# Design review of a minibinder against NirD

Target, the nitrite reductase small subunit NirD from Pseudomonadota: MMWKNICKASELDQDQGVSVTVEGKEIGVFLVDEKPYAIADICPHAYARLSQGFVDGDTVECPLHEAVFEIKTGKCTKGPGSDVTIYPIQIVDGQVQIQL

Starting binder, 94 residues: DEFEEIVKKLAKMDPEIAEKAKEVMEKLKKHKNPYTRKTLFYGWLLIHVGEEEDEEIMEELKKIMERHRKGKLSEKEAAERLKKLFEKKMKRLQ

A model of the two together, with the target as the first chain:
């Protein structure tokens, strides 16, 4: 399993997710307490991007269906939705890296 | 502006939905791209306005959003299509 550079750490924001596409997978990258987390970016029901959703601490709300997901675990805690996939992620030398 | 006029119309139809629409409009201000705000707001309206789901409208919404994600529609084109789709929905609700 290989770590892939996907963006600079300086591009991450605690108030807004960042959308990246890696090997055909659409991934939302978030900061929670200055640590990076990666979840699938497509909300299961609404075809919206969670990276465009409403972040509140360690949760993100889908901007269309109001489903709420825990960023650290990908679990849907509110609304009519399935959990979303999470991905291993790290920051090394200012680069955000992910495993698929 | 355009969104405020929509919220005023919704307030006459369903005050609870109008209040929720106003909250979403305020949250969307964090997006700097005005066409992103339009796409998301019209998408929200299409999902939440009305008592029954219109299968044709929802299928068109899904197609527009999917094409936009795949890069086949610009943010502006997606916003314009969603606006027209919402106008179609509102006509049916009359």
């Amino acid at each position: 399993m290989m770590w892939k550079n996907i963006c600079k750490a300086s591009e991450l924001d605690q108030d807004q997710g960042v959308s990246v596409t890696v090997e055909g997978k659409e991934i939302g990258v978030f900061l929670v307490d200055e640590k990076p987390y990666a979840i699938a970016d497509i909300c299961p029901h609404a075809y919206a991007r969670l990276s465009q959703g409403f972040v509140d601490g360690d949760t993100v709300e889908c901007p269309l269906h109001e489903a709420v997901f825990e960023i650290k675990t990908g679990k849907c805690t509110k609304g009519p939705g399935s959990d979303v996939t999470i991905y291993p992620i790290q920051i090394v030398d200012g680069q955000v890296q992910i495993q698929l | 502006d355009e969104f405020e006029e929509i919220v005023k119309k919704l307030a006459k139809m369903d005050p609870e939905i109008a209040e929720k629409a106003k909250e979403v409009m305020e949250k969307l201000k964090k997006h700097k791209n005005p066409y992103t705000r339009k796409t998301l707001f019209y998408g929200w309206l299409l999902i939440h306005v009305g008592e029954e789901e219109d299968e044709e409208i929802m299928e068109e919404l899904k197609k527009i959003m999917e094409r936009h994600r795949k890069g086949k529609l610009s943010e502006k084109e997606a916003a314009e299509r969603l606006k027209k789709l919402f106008e179609k929905k509102m006509k049916r609700l009359q």

The site on NirD combines strand residues F54, E61 and E66 with loops carrying Y47, Q52, P63, L64 and H65. In the starting design, binder helix 2 lies against F54, helix 3 covers P63 to H65, and helix 4 reaches the target's I42 and Y47. All structures and binding effects here are computed, not measured. Mutations are always in the binder.

Step 1. L28A shortens a helix 2 leucine that rests against target F54. With it in place, the target is predicted to be engaged far worse than by the running best, here the starting design. Alanine hardly reaches the ring, so the likely cost is lost hydrophobic packing.

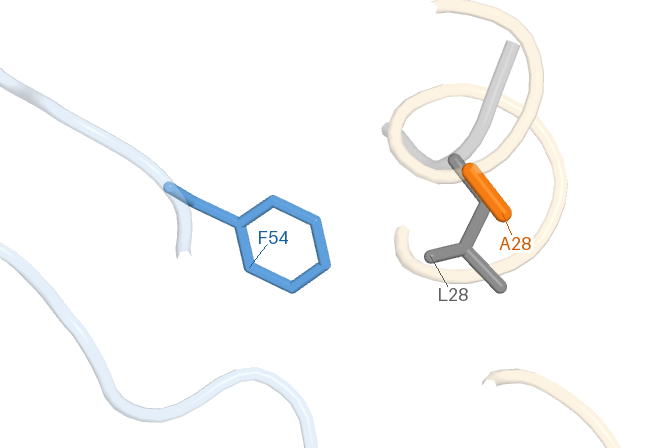
L28A beside target F54, with the old side chain gray, the new one orange and the target blue. The close-ups each come from a single predicted structure, whose polar contacts are dashed; the text goes by what most predictions agree on, which may be fewer bonds.

Step 2. K20R replaces a helix 2 lysine that has no steady target contact. Computed engagement improves, and this variant becomes the running best. R20 forms a salt bridge with target E66, perhaps because its longer side chain reaches the carboxylate more easily. Binder H48 also gains contact with that glutamate, and the binder's own E66 settles against target Y47.

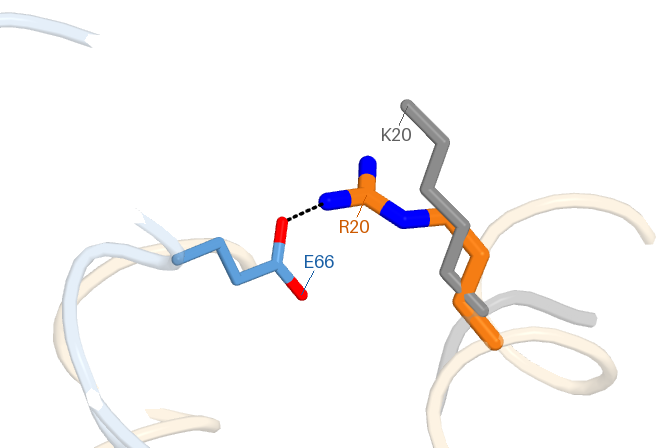
K20R beside target E66.

Step 3. L28F puts an aromatic ring in place of the leucine against target F54. The mutation is expected to leave the binder holding less tightly than the running best. F28 touches both F54 and target P63, but binder E66 loses target Y47. The extra bulk may shift how the binder sits.

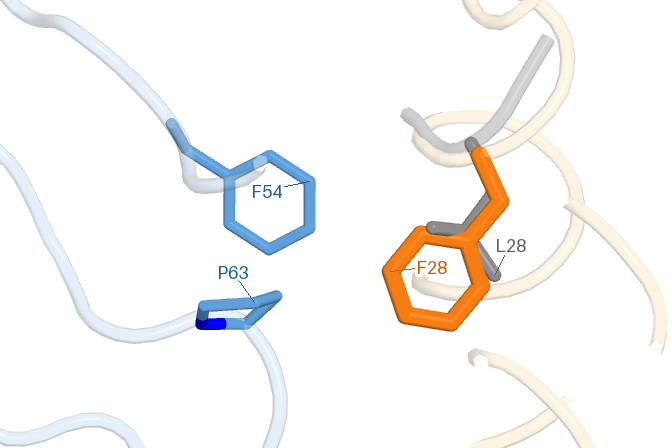
L28F with target F54 and P63.

Step 4. L28E gives the same F54-facing position an acid. The variant is predicted to be a worse binder than the running best. Glutamate still lies against target F54, but a charged group is probably a poor partner for that nonpolar ring. L28 stays.

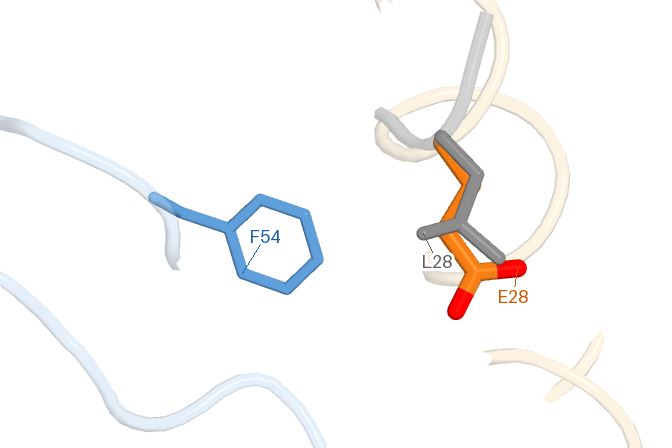
L28E beside target F54.

Step 5. I47V trims a helix 3 residue that contacts target L64 and H65. With valine in place, modelled engagement is about as good as the running best's. Both contacts persist, which may explain the tolerance, although binder E66 leaves target Y47. The mutation is not carried forward.

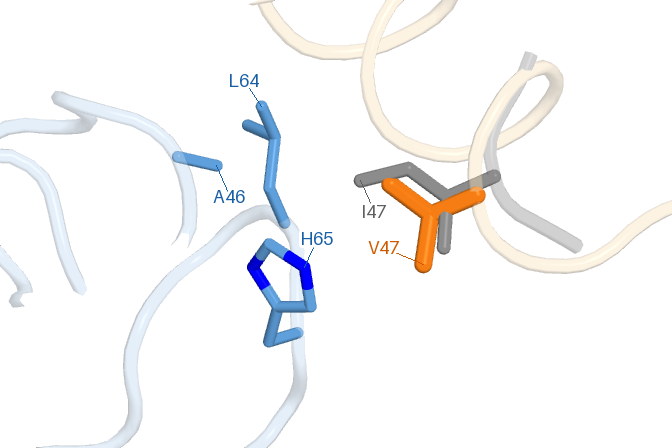
I47V with target A46, L64 and H65.

Step 6. R20K, K30E, L40A and E66R are made together. On the target, the old residues respectively pair with E66, hydrogen-bond to the G53 backbone, touch P63 and touch Y47. Computed engagement falls far below the running best. The variant cannot be placed reliably on the target, so its contacts cannot show which mutation is responsible.

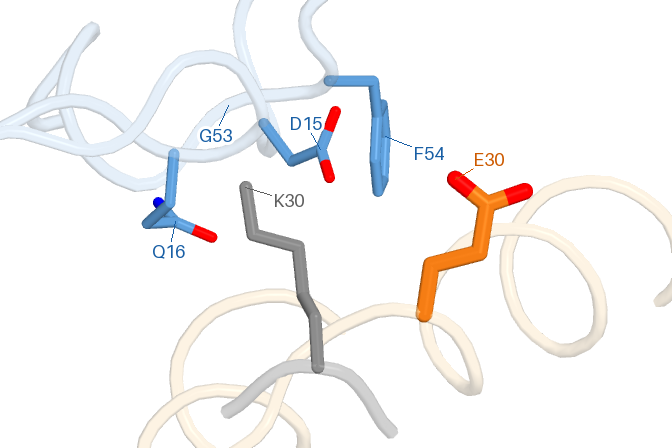
K30E with target D15, Q16, G53 and F54.

Step 7. R20M, K27Y, L40N and E66V replace residues that meet target E66, F54, P63 and Y47, respectively. The set is expected to bind far less tightly than the running best. Again no dependable binding geometry emerges, possibly because so much of the interface changes at once.

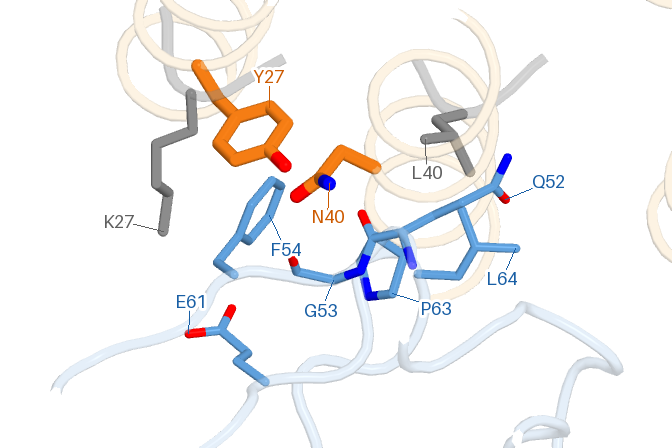
L40N and K27Y laid onto the earlier design's pose, near target F54, E61, P63 and L64.

Step 8. R20M alone replaces the arginine paired with target E66. The variant is predicted to be a worse binder than the running best. Methionine only grazes the glutamate. Binder W44 and H48 lose their hydrogen bonds to target E66 and the L64 backbone, and binder E66 loses target Y47, suggesting that the salt bridge steadies other contacts.

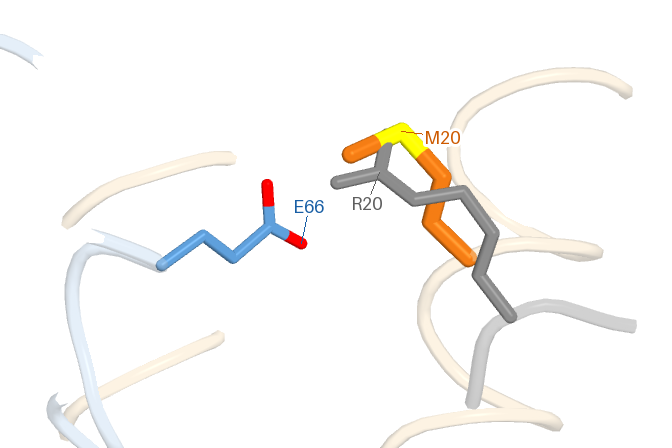
R20M beside target E66.

Step 9. K30Q changes the helix 2 lysine that hydrogen-bonds to the backbone of target G53. With glutamine in place, predicted engagement is worse than the running best's. Q30 merely brushes target D15, Q16, G53 and F54. The missing hydrogen bond is a likely cause, perhaps along with the loss of positive charge near D15.

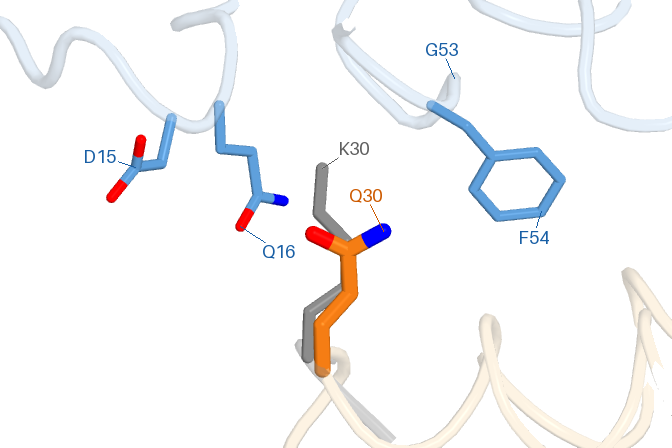
K30Q with target D15, Q16, G53 and F54.

Step 10. T36S removes a methyl group from a helix 3 residue in faint contact with target Q52. Computed engagement is reduced relative to the running best. Serine makes the same faint contact, but binder K30 loses its bond to target G53 and binder H48 leaves target E66. The effect may therefore be indirect.

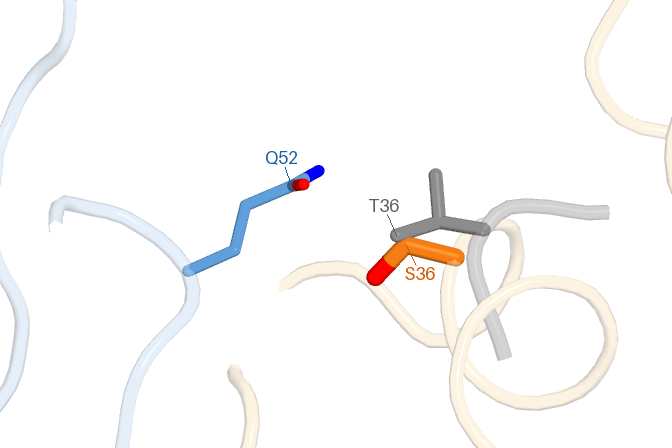
T36S beside target Q52.

Step 11. K30R, at the lysine bonded to target G53, joins K62Y, M65Y and R69K on helix 4. In the running best, K62 grazes target H45, M65 grazes target A46, Y47 and L64, and R69 contacts target I42 and forms a salt bridge with target E26. The combination is expected to bind less tightly. Both tyrosines meet target Y47 and R30 lies on target F54, but the G53 bond is gone, and K69 touches E26 without a salt bridge. Those losses may outweigh the added packing, though no mutation is isolated.

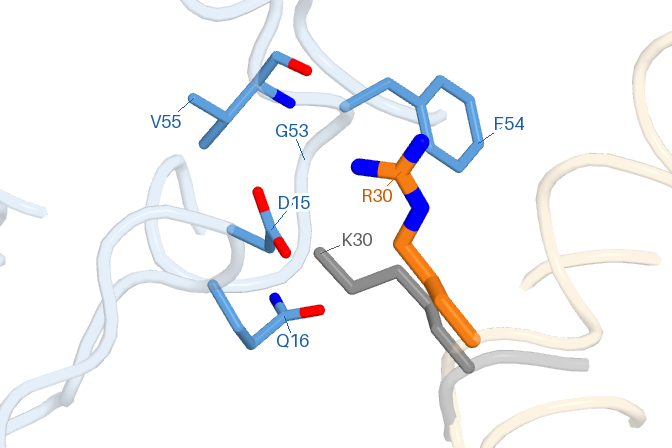
K30R with target D15, Q16, G53, F54 and V55.

Step 12. E66R reverses the charge of the binder's helix 4 glutamate, which lies against target Y47. The variant is predicted to be about as good a binder as the running best, and is not kept. Arginine scarcely touches Y47, so this contact seems dispensable, and E66R alone is unlikely to explain step 6.

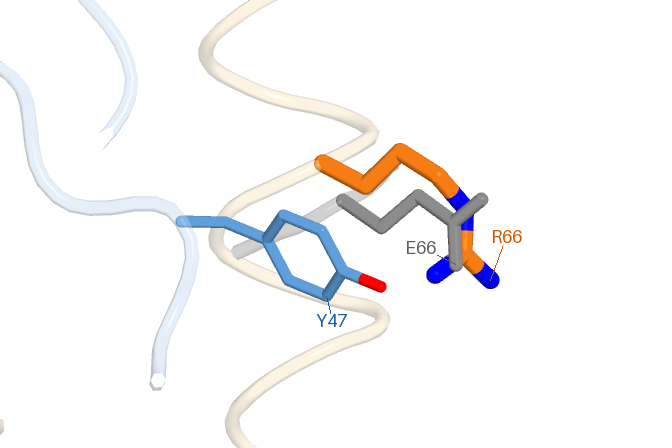
Binder E66R beside target Y47.

Step 13. K30E, L40M, I47L and K62R alter the hydrogen bond to target G53, the packing against target P63, L64 and H65, and a light touch on target H45. With these in place, the target is predicted to be engaged far worse than by the running best. There is no trustworthy pose to inspect. K30E, shared with step 6, is a suspect because it puts an acid near target D15, but both sets also change L40.

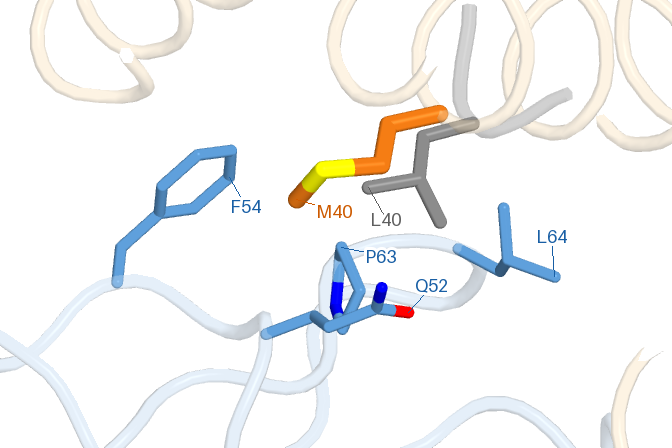
L40M with target Q52, F54, P63 and L64.

Step 14. I47E introduces an acid where isoleucine meets target L64 and H65. Computed engagement drops below the running best. E47 keeps H65 and gains a hydrogen bond to target Y47, but gives up L64. The new bond apparently does not repay the lost nonpolar contact.

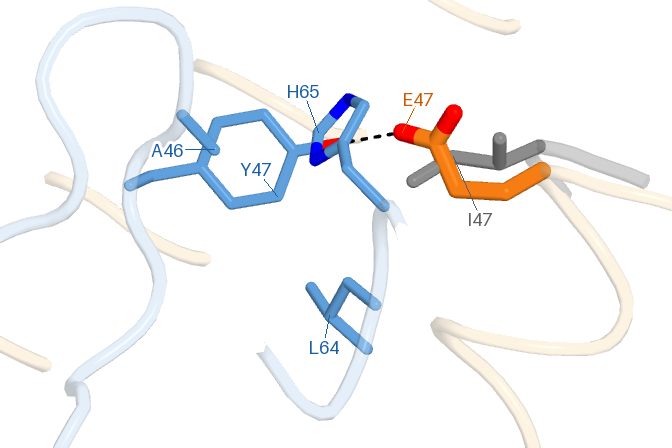
I47E with target A46, Y47, L64 and H65.

Step 15. I47K places the opposite charge against the same two target residues. It is expected to leave binding weaker than the running best's. Lysine also keeps target H65 and loses L64, while binder K30 loses its bond to target G53. Since valine is tolerated and neither charge is, hydrophobic contact with L64 seems to be what matters.

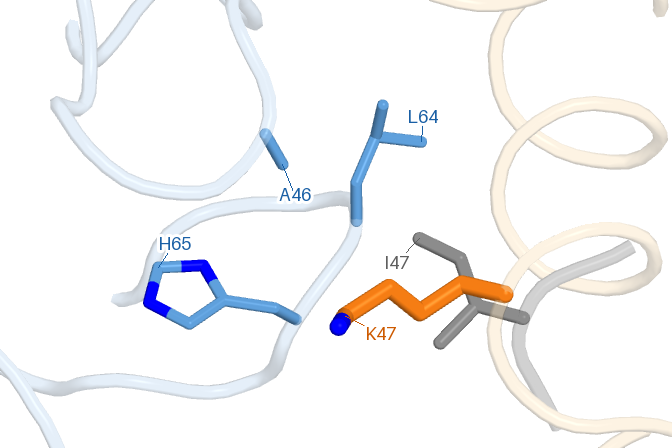
I47K with target A46, L64 and H65.

Step 16. K22R, E23R, H31F and W44F come together. K22 and E23, on helix 2, have no steady target contacts. Loop residue H31 touches target Q52 and hydrogen-bonds to its backbone, while W44 on helix 3 contacts target L64 and hydrogen-bonds to target E66. The variant is predicted to be a better binder and becomes the running best. F31 rests on Q52 and F44 on L64 and E66, without the hydrogen bonds, and neither arginine gains a lasting contact. The phenyl rings may fit better, or added positive charge may suit the site's acidic residues, but the contacts do not settle it.

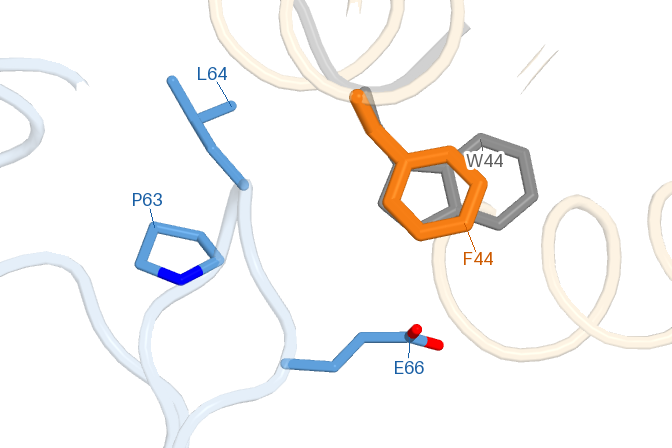
W44F with target P63, L64 and E66.

Step 17. R23Y, K30Y, L40E and H48N replace an arginine with no steady partner and the residues meeting target G53, P63, and L64 and H65. With them in place, predicted engagement is far worse than the running best's, and no reliable pose is found. An acid against P63 and disrupted backbone hydrogen bonds are plausible causes that cannot be separated here.

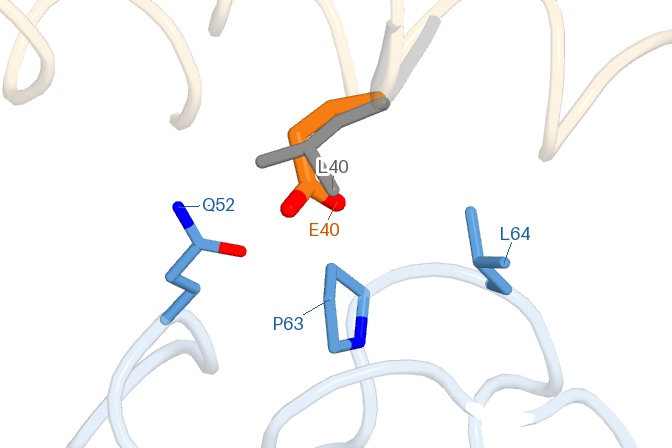
L40E laid onto the earlier design's pose, with target Q52, P63 and L64.

The best design overall comes from step 16. It carries K20R, K22R, E23R, H31F and W44F, has a confidently modelled interface, and is predicted to bind better than the start.

Final binder: DEFEEIVKKLAKMDPEIAERARRVMEKLKKFKNPYTRKTLFYGFLLIHVGEEEDEEIMEELKKIMERHRKGKLSEKEAAERLKKLFEKKMKRLQ

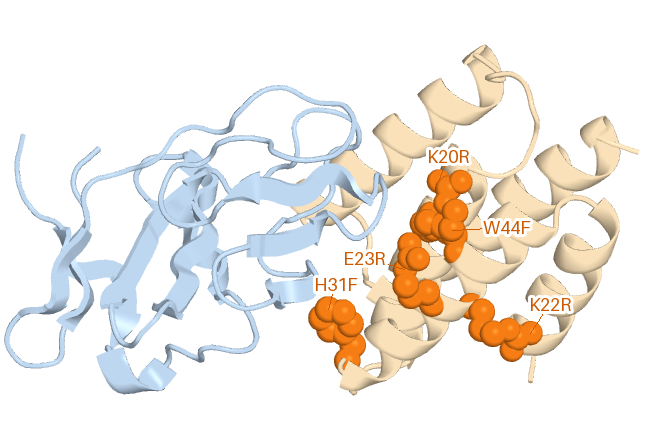
The final complex, with the target pale blue, the binder pale orange and side chains that differ from the start as orange spheres.

The predictions favor a binder that covers target F54, P63 and L64 with nonpolar side chains of the right size. Leucine at binder position 28 outperforms alanine, phenylalanine and glutamate. Position 47 takes isoleucine or valine, and charge there is best avoided. L40, against target P63, is worth keeping: every variant without a reliable pose changes it, although never alone. Phenylalanines at 31 and 44 are supported only as a set with R22 and R23.

Around this patch, the predictions favor arginine at 20 to pair with target E66, lysine at 30 to bond to the target G53 backbone, and threonine over serine at 36. The final model also pairs binder K27 with target E61, H48 with the target L64 backbone and R69 with target E26, though none is tested alone. Binder position 66 appears more permissive. Extra aromatic contacts or a new hydrogen bond bring no predicted gain in the variants that give up established contacts to make them.